A tyrosine flanked by isoleucines marks the binding site on the M protein trans-acting positive regulator (MGA) HTH domain-containing protein of Clostridium septicum. It lies in a largely nonpolar, helical surface with charged residues around the rim. Our binder is a helical miniprotein of 88 residues. Every structure here, and every effect on binding, is predicted by computation rather than measured.

The target sequence, possibly one domain of the protein: MFKENLLESSEKIEIEILKTLYINNGNFSKYNFCNELHISFPTLKLYIKNINMMFSNHCNGQASIHIIKETILLKYKTDISLDNFISIYRKFIKI

The starting binder: ESERAREIKARIEELKTQFQAAIDAGDVAEAERLANQIQALMRQLKELMEAGEISEEEYEAENARIRQEVLAKLLDQMLISAEARRNQ

Predicted starting complex, target first:
């Protein structure tokens, strides 16, 4: 794993996962995540758990990330507008 | 493709130019405002697709371009701005 190109604070990786999911219409291959982030699937699961804790603690559970077979899926309680996603995203990037 | 679809796409391209200028200036609030206007036009384009005036393939190609060229850039600029504040 390369030093700073991995930007190895766990928070930066979590932000990248969230951005990638939103940009890809809420869906992304777990294989592609692992390959692009250079992490194992157990490590990806840990990052997803952390993101879901942030959703629960700071976003009233209005979004959650699910692992369904080979797919990582970002779900919302309601249809998400850009404004709603931006509100969630701002909470992540302030950490 | 219908005349309405062509007009909507042309308007989106005009807003993308303004969006890029806002990104270049670091004006996150303006970039966000413009991105919301582009998304409103994408909803109109989706209505035309559902009415059969453009193909699903044409709509999905445009939507993919907007996600990469507008949404991704907006989110990146927001992160840059937040990191700059944190490093003060």

That tyrosine is the target's Y89. The binder's third helix runs across it, while the second helix reaches the target's D83 and R90. Each candidate is made from, and compared with, the best design so far, called the parent.

Q: We begin in helix 3 with L to F at position 71 and M to I at position 78. L71 rests against the target's L82, and M78 against its I86, Y89, R90 and I93. What does the pair do to the interaction?

A: It tightens the predicted interaction, and this candidate becomes the parent. F71 reaches the target's Y22 as well as L82, while I78 keeps its neighbors except I93. Among smaller shifts, the binder's Q39 gains a hydrogen bond to the backbone of L82. The new ring may cover the nonpolar surface better, but neither substitution can be credited alone.

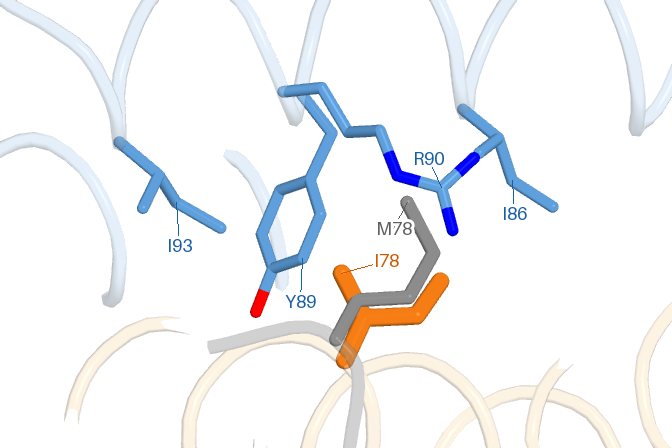
M to I at position 78 beside target I86, Y89, R90 and I93, with the old side chain gray, the new one orange and target residues blue. Here and below, any dashes link polar atoms that lie close in one sampled model; the description keeps to bonds found in a majority of the models.

Q: Take L to W at position 75 with D to E at position 76, both in helix 3. L75 nestles among the target's K19, F85 and Y89, its backbone hydrogen-bonded to Y89, and D76 forms a salt bridge with K19. Is this likely to harm binding?

A: Yes, the predicted harm is large. W75 adds contact with the target's Y22, and E76 keeps the salt bridge. Tryptophan may be too bulky here, though this candidate cannot separate the two effects.

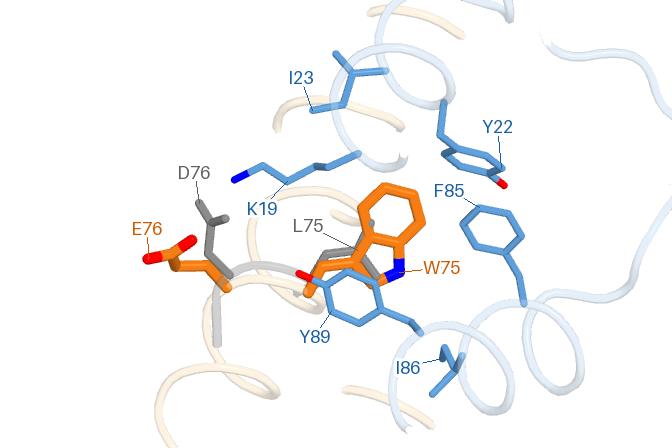
L to W at position 75 and D to E at position 76, near target K19, Y22, F85 and Y89.

Q: In helix 2, E32 touches the target's I86 and forms a salt bridge with its R90. Can you tell whether E to D at position 32 improves or worsens binding?

A: It greatly worsens predicted binding, and no reliable bound arrangement emerges. Aspartate keeps the charge but is one carbon shorter, which suggests that reach toward R90 and I86 matters.

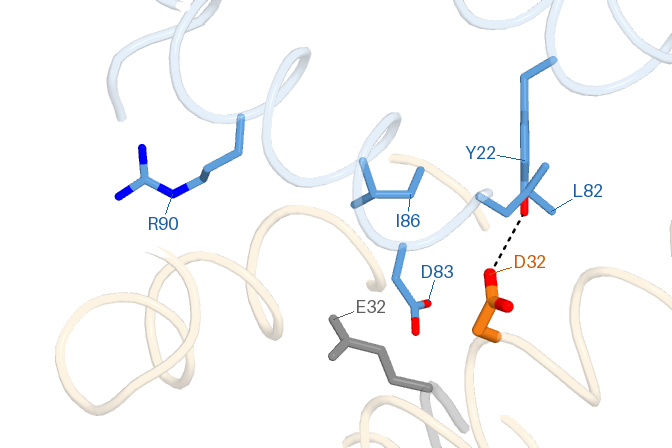
E to D at position 32, with target D83, I86 and R90.

Q: Now combine R to H at position 67 with L to W at position 75. In helix 3, R67 lies against the target's I23 and N25, and L75 against its K19, F85 and Y89. Which direction does binding move?

A: Steeply downward, in the prediction. H67 meets the target's Y22 and I23, while W75 leaves K19 and spreads over Y22, L82, F85, I86 and Y89, without the backbone hydrogen bond. Broader contact need not mean a better fit, and either substitution could be responsible.

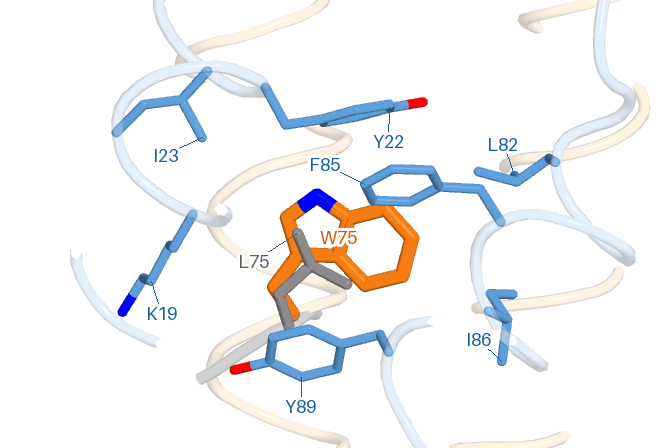
L to W at position 75, among target Y22, L82, F85, I86 and Y89.

Q: The parent's F71 leans on the target's Y22 and L82. What does F to K at position 71 do to the interaction?

A: It loosens the modelled interaction considerably. K71 touches the target's Y22 and I23 and hydrogen-bonds to N25, but leaves L82, and the bond from the binder's L75 backbone to Y89 disappears. A new polar contact apparently cannot replace a ring covering nonpolar surface.

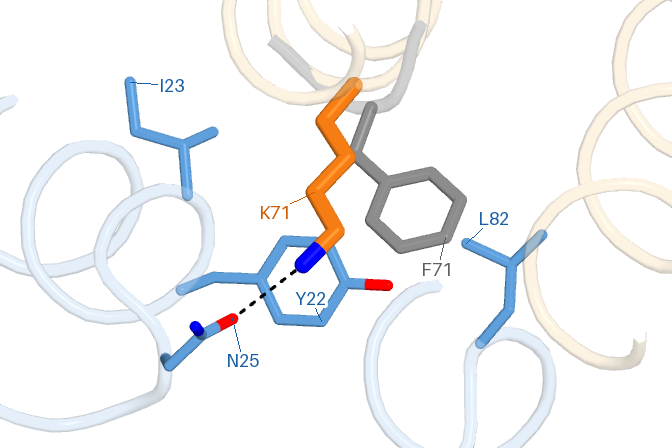
F to K at position 71, with target Y22, I23, N25 and L82.

Q: Consider E to W at position 32 with A to W at position 82. E32 contacts the target's I86 and R90, while the binder's A82, in helix 3, only grazes I93. Is binding likely to suffer?

A: Yes, it is expected to suffer badly. W32 keeps I86 and hydrogen-bonds to the target's D83, but cannot form the salt bridge. W82 covers the target's I86, Y89, R90 and I93, while the binder's I78 loses Y89 and its R85 comes near the like-charged R90. Both crowding and poorer charge pairing are plausible causes.

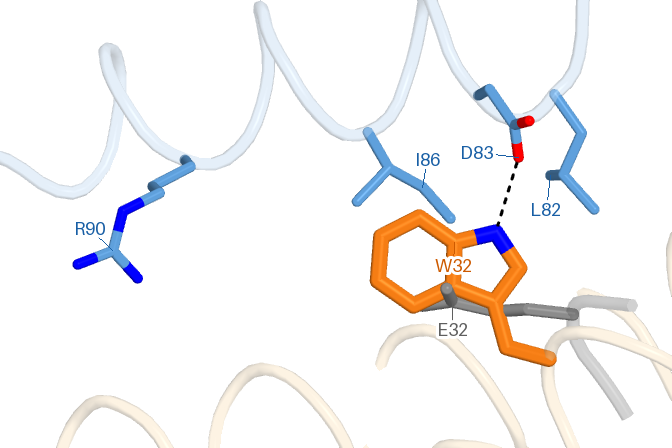
E to W at position 32, facing target D83, I86 and R90.

Q: This candidate carries E to P at position 32 and R to Q at position 67. The old residues meet the target's I86 and R90, and its I23 and N25, respectively. Does binding improve or worsen?

A: It is predicted to worsen sharply, and the binder shifts on the target. P32 now touches the target's I86 and Y89, and Q67 its Y76. The salt bridge goes, as do hydrogen bonds from the binder's N36, Q39 and L75. Proline may disturb helix 2, but its share of the loss is unknown.

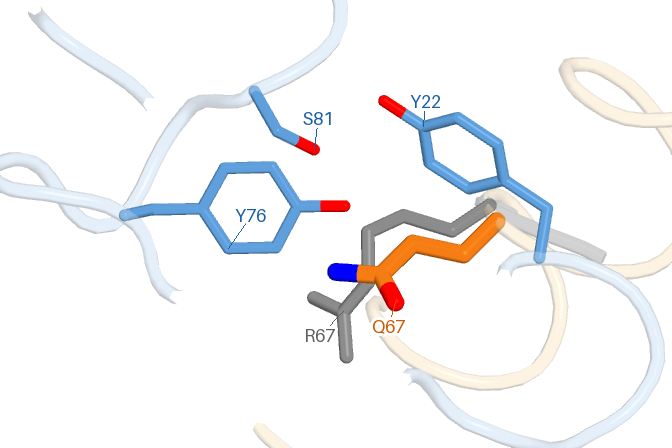
R to Q at position 67 near target Y22, Y76 and S81, with the old binder laid onto the new pose.

Q: Try L to Y at position 75 with R to Y at position 86. L75 sits among the target's K19, F85 and Y89, and R86, near the end of helix 3, brushes its I93. Which way does binding go?

A: Far downward, by computation, with no trustworthy placement of the binder. A larger, more polar ring may suit the leucine's niche poorly, but there are no dependable contacts to tell us which tyrosine matters.

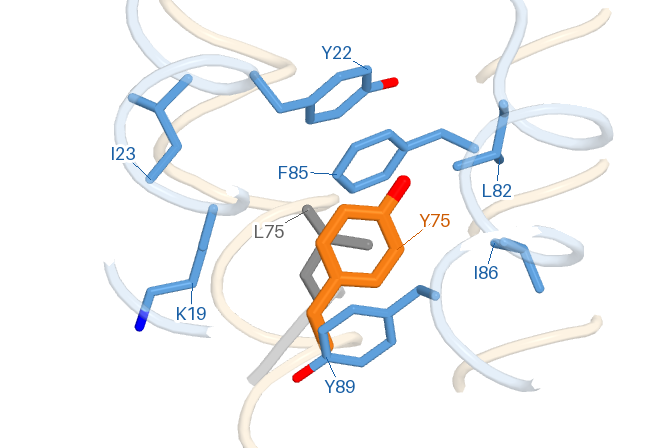
L to Y at position 75, with target K19, Y22, F85 and Y89.

Q: Suppose we have F to W at position 71 and L to A at position 75. F71 covers the target's Y22 and L82, and L75 its K19, F85 and Y89. What happens to the interaction?

A: It is predicted to become much looser, and the bound structure is uncertain. Enlarging one side chain while shrinking another a helical turn away probably spoils the shape of this face, though either change might suffice.

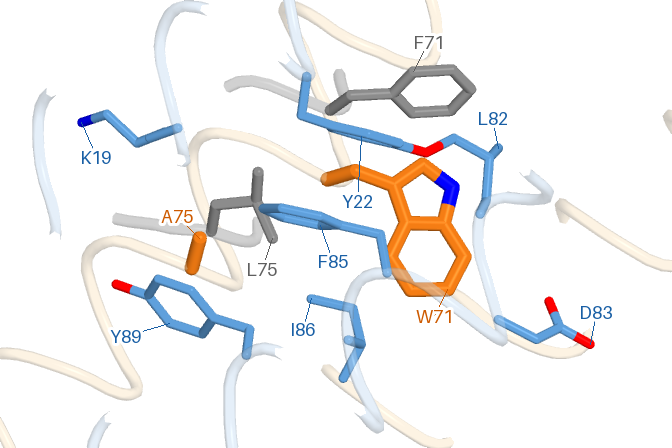
F to W at position 71 and L to A at position 75, near target Y22, L82, F85 and Y89.

Q: Also in helix 3, take A to V at position 72 and L to A at position 79. A72 contacts the target's I23, and L79 its I93. Is the pair likely to be harmful?

A: Yes, very harmful to predicted binding. V72 still meets I23, but A79 hardly reaches Y89 or I93, and the binder's R67 loses the target's N25. Lost nonpolar cover on I93 is one possible reason; the branched valine, less suited to a helix, is another.

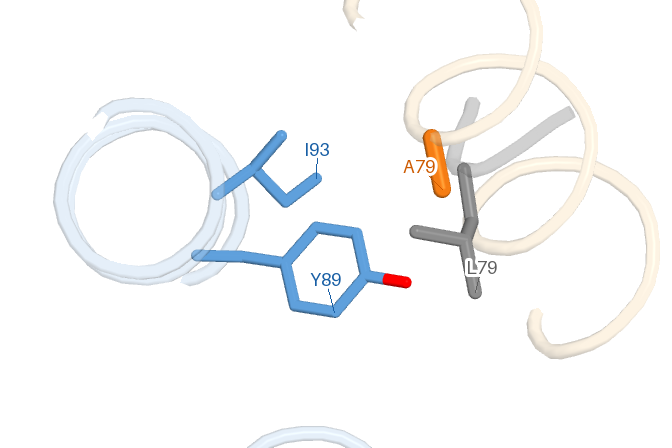
L to A at position 79, beside target Y89 and I93.

Q: Late in helix 3, the binder's E83 forms a salt bridge with the target's K12. Does E to Y at position 83 improve binding or worsen it?

A: Neither; the prediction looks neutral, and the parent stays. Y83 only skims the target's E8, K12 and I15. This peripheral salt bridge seems dispensable, perhaps because water competes for exposed charges.

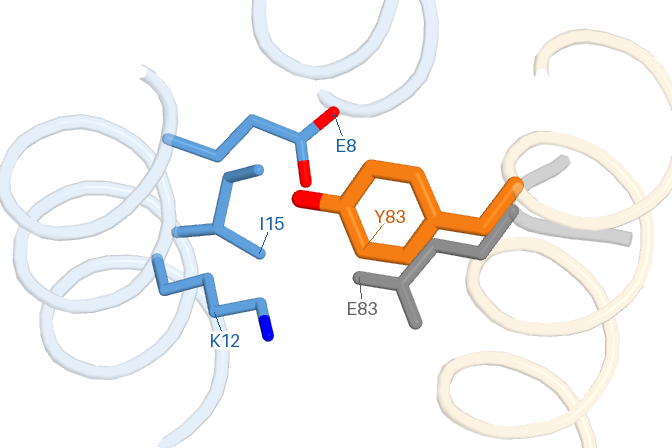
E to Y at position 83, with target E8, K12 and I15.

Q: Q68, in helix 3, makes only glancing contact with the target's I23 and N24. Which direction does binding move with Q to P at position 68?

A: Downward, as modelled. P68 has no consistent contact with the target. With so little contact to lose, the likelier cause is the backbone, since proline lacks the amide hydrogen that helps hold a helix together.

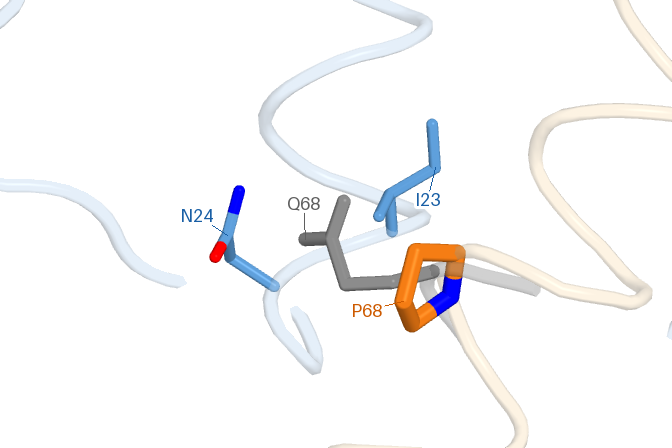
Q to P at position 68, near target I23 and N24.

Q: Here are Q to R at position 39 and L to M at position 74. Q39, in helix 2, touches the target's L82 and hydrogen-bonds to that residue's backbone and to Y22. L74, in helix 3, lies at the fringe of the target's L82 and I86. What do these do to the interaction?

A: They loosen it greatly in the prediction, which finds no convincing docked position. Arginine's length or positive charge may be unwelcome beside L82, but the methionine cannot be ruled out.

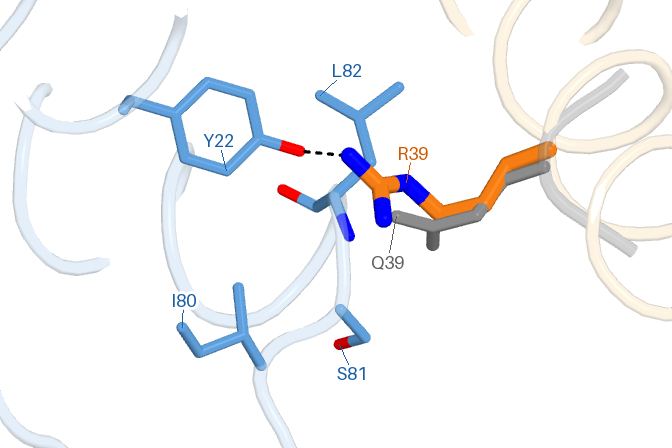
Q to R at position 39, with target Y22, I80, S81 and L82.

Q: Now pair Q to F at position 39 with L to A at position 75. Q39 bonds to the target's Y22 and L82, and L75 contacts its K19, F85 and Y89. Should we expect harm?

A: Yes, predicted binding is worse. F39 touches L82 without the hydrogen bonds. A75 keeps K19 and Y89, including the backbone bond, but no longer reaches F85. Either loss could account for the decline.

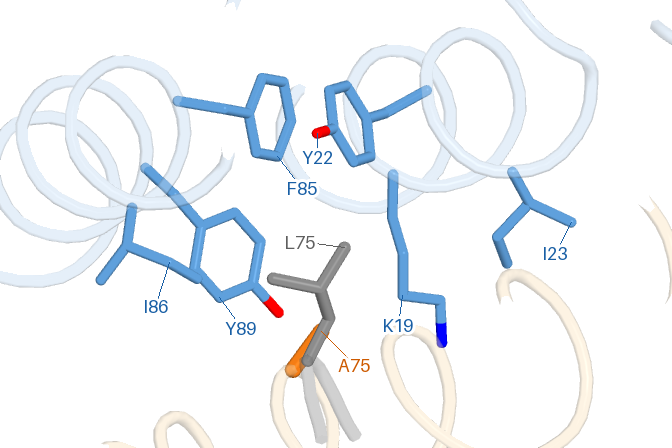
L to A at position 75, among target K19, F85 and Y89.

Q: Starting from the same Q39, with its bonds to the target's Y22 and the backbone of L82, does Q to E at position 39 improve or worsen binding?

A: It improves predicted binding, and this candidate becomes the parent. E39 gives up the bond to Y22, keeps its hold on L82 and adds contact with the target's S81. L82 lies at the start of a target helix, where free backbone amides tend to welcome a negative charge, so glutamate may be the better partner.

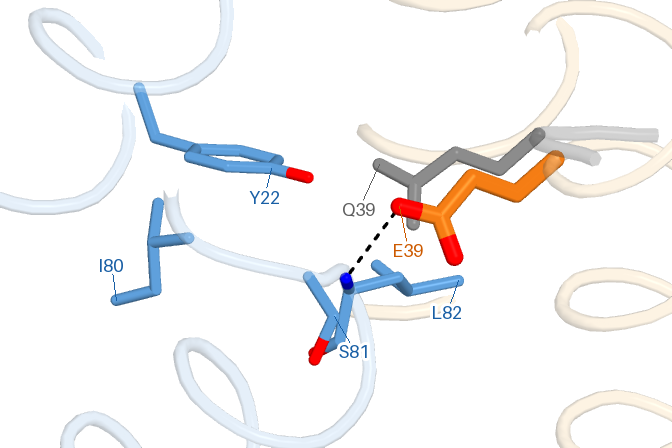
Q to E at position 39, with target Y22, I80, S81 and L82.

Q: In this parent, L75 still meets the target's K19, F85 and Y89. Where does binding go with L to W at position 75 alone?

A: A long way down, in the prediction. W75 keeps those contacts and adds the target's Y22, yet the binder's R67 loses I23 and its R86 loses a hydrogen bond to the backbone of I93. Tryptophan is thus enough to cause the loss, perhaps by propping helix 3 away from the surface.

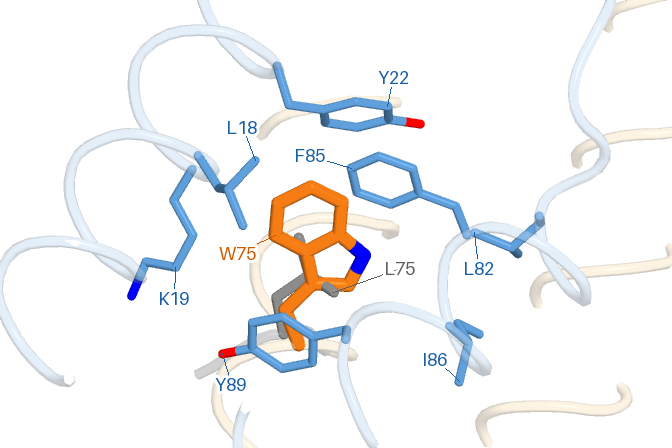
L to W at position 75, with target K19, Y22, F85 and Y89.

Q: The binder's L79 rests on the target's I93. What does L to Y at position 79 do to the interaction?

A: Nothing notable; the computed interaction holds, and the parent stays. Y79 keeps I93 and extends to the target's K12 and I15. There seems to be room for a ring here, though the added contacts bring no evident gain.

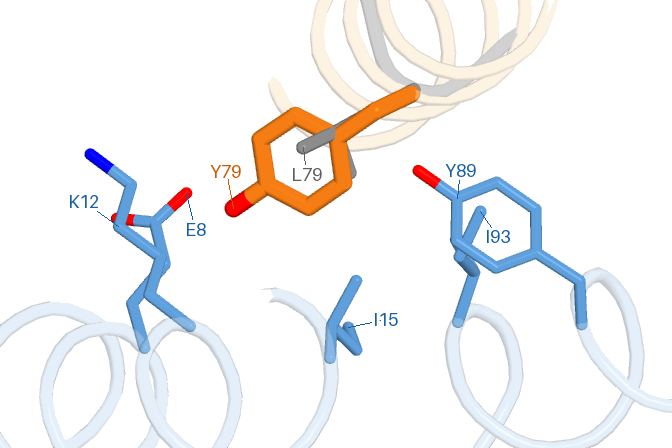
L to Y at position 79, near target K12, I15 and I93.

The best design overall carries Q to E at position 39, L to F at position 71 and M to I at position 78. It is predicted to bind far better than the start, with a confidently modelled interface.

Its sequence: ESERAREIKARIEELKTQFQAAIDAGDVAEAERLANQIEALMRQLKELMEAGEISEEEYEAENARIRQEVFAKLLDQILISAEARRNQ

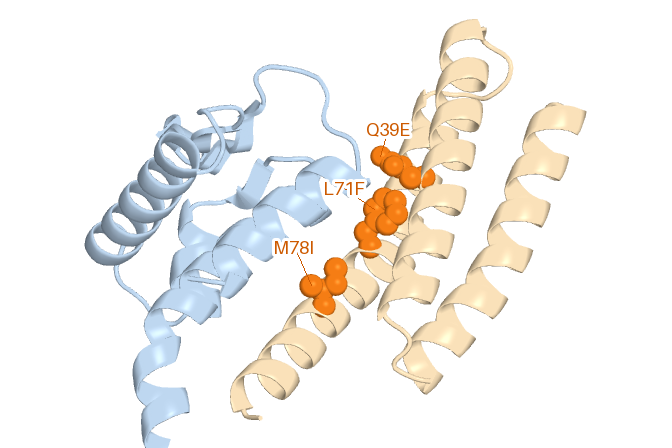
The whole final complex, with the target pale blue, the binder pale orange and the side chains that differ from the start as orange spheres.

What, then, does this target want? The predictions favor a nonpolar stripe along the binder's helix 3: F71 against the target's Y22 and L82, L75 among K19, F85 and Y89, and I78 over I86, Y89 and R90, with the benefit of F71 and I78 seen only jointly. Position 75 appears to need leucine's moderate size. Tryptophan is costly by itself, and candidates with tyrosine or alanine there also fare worse, though alongside other substitutions. A small A72 sits against the target's I23, and position 79 accepts leucine or tyrosine, both long enough to reach I93.

Around that stripe, the predictions favor glutamates in helix 2, with E32 reaching the target's R90 and E39 meeting the backbone of L82. The binder's N36, R67 and D76 keep polar contacts whose individual worth is untested, while the salt bridge from E83 looks optional. The predictions argue against shortening E32, putting lysine at position 71, crowding position 75 or placing proline within the contacting helices.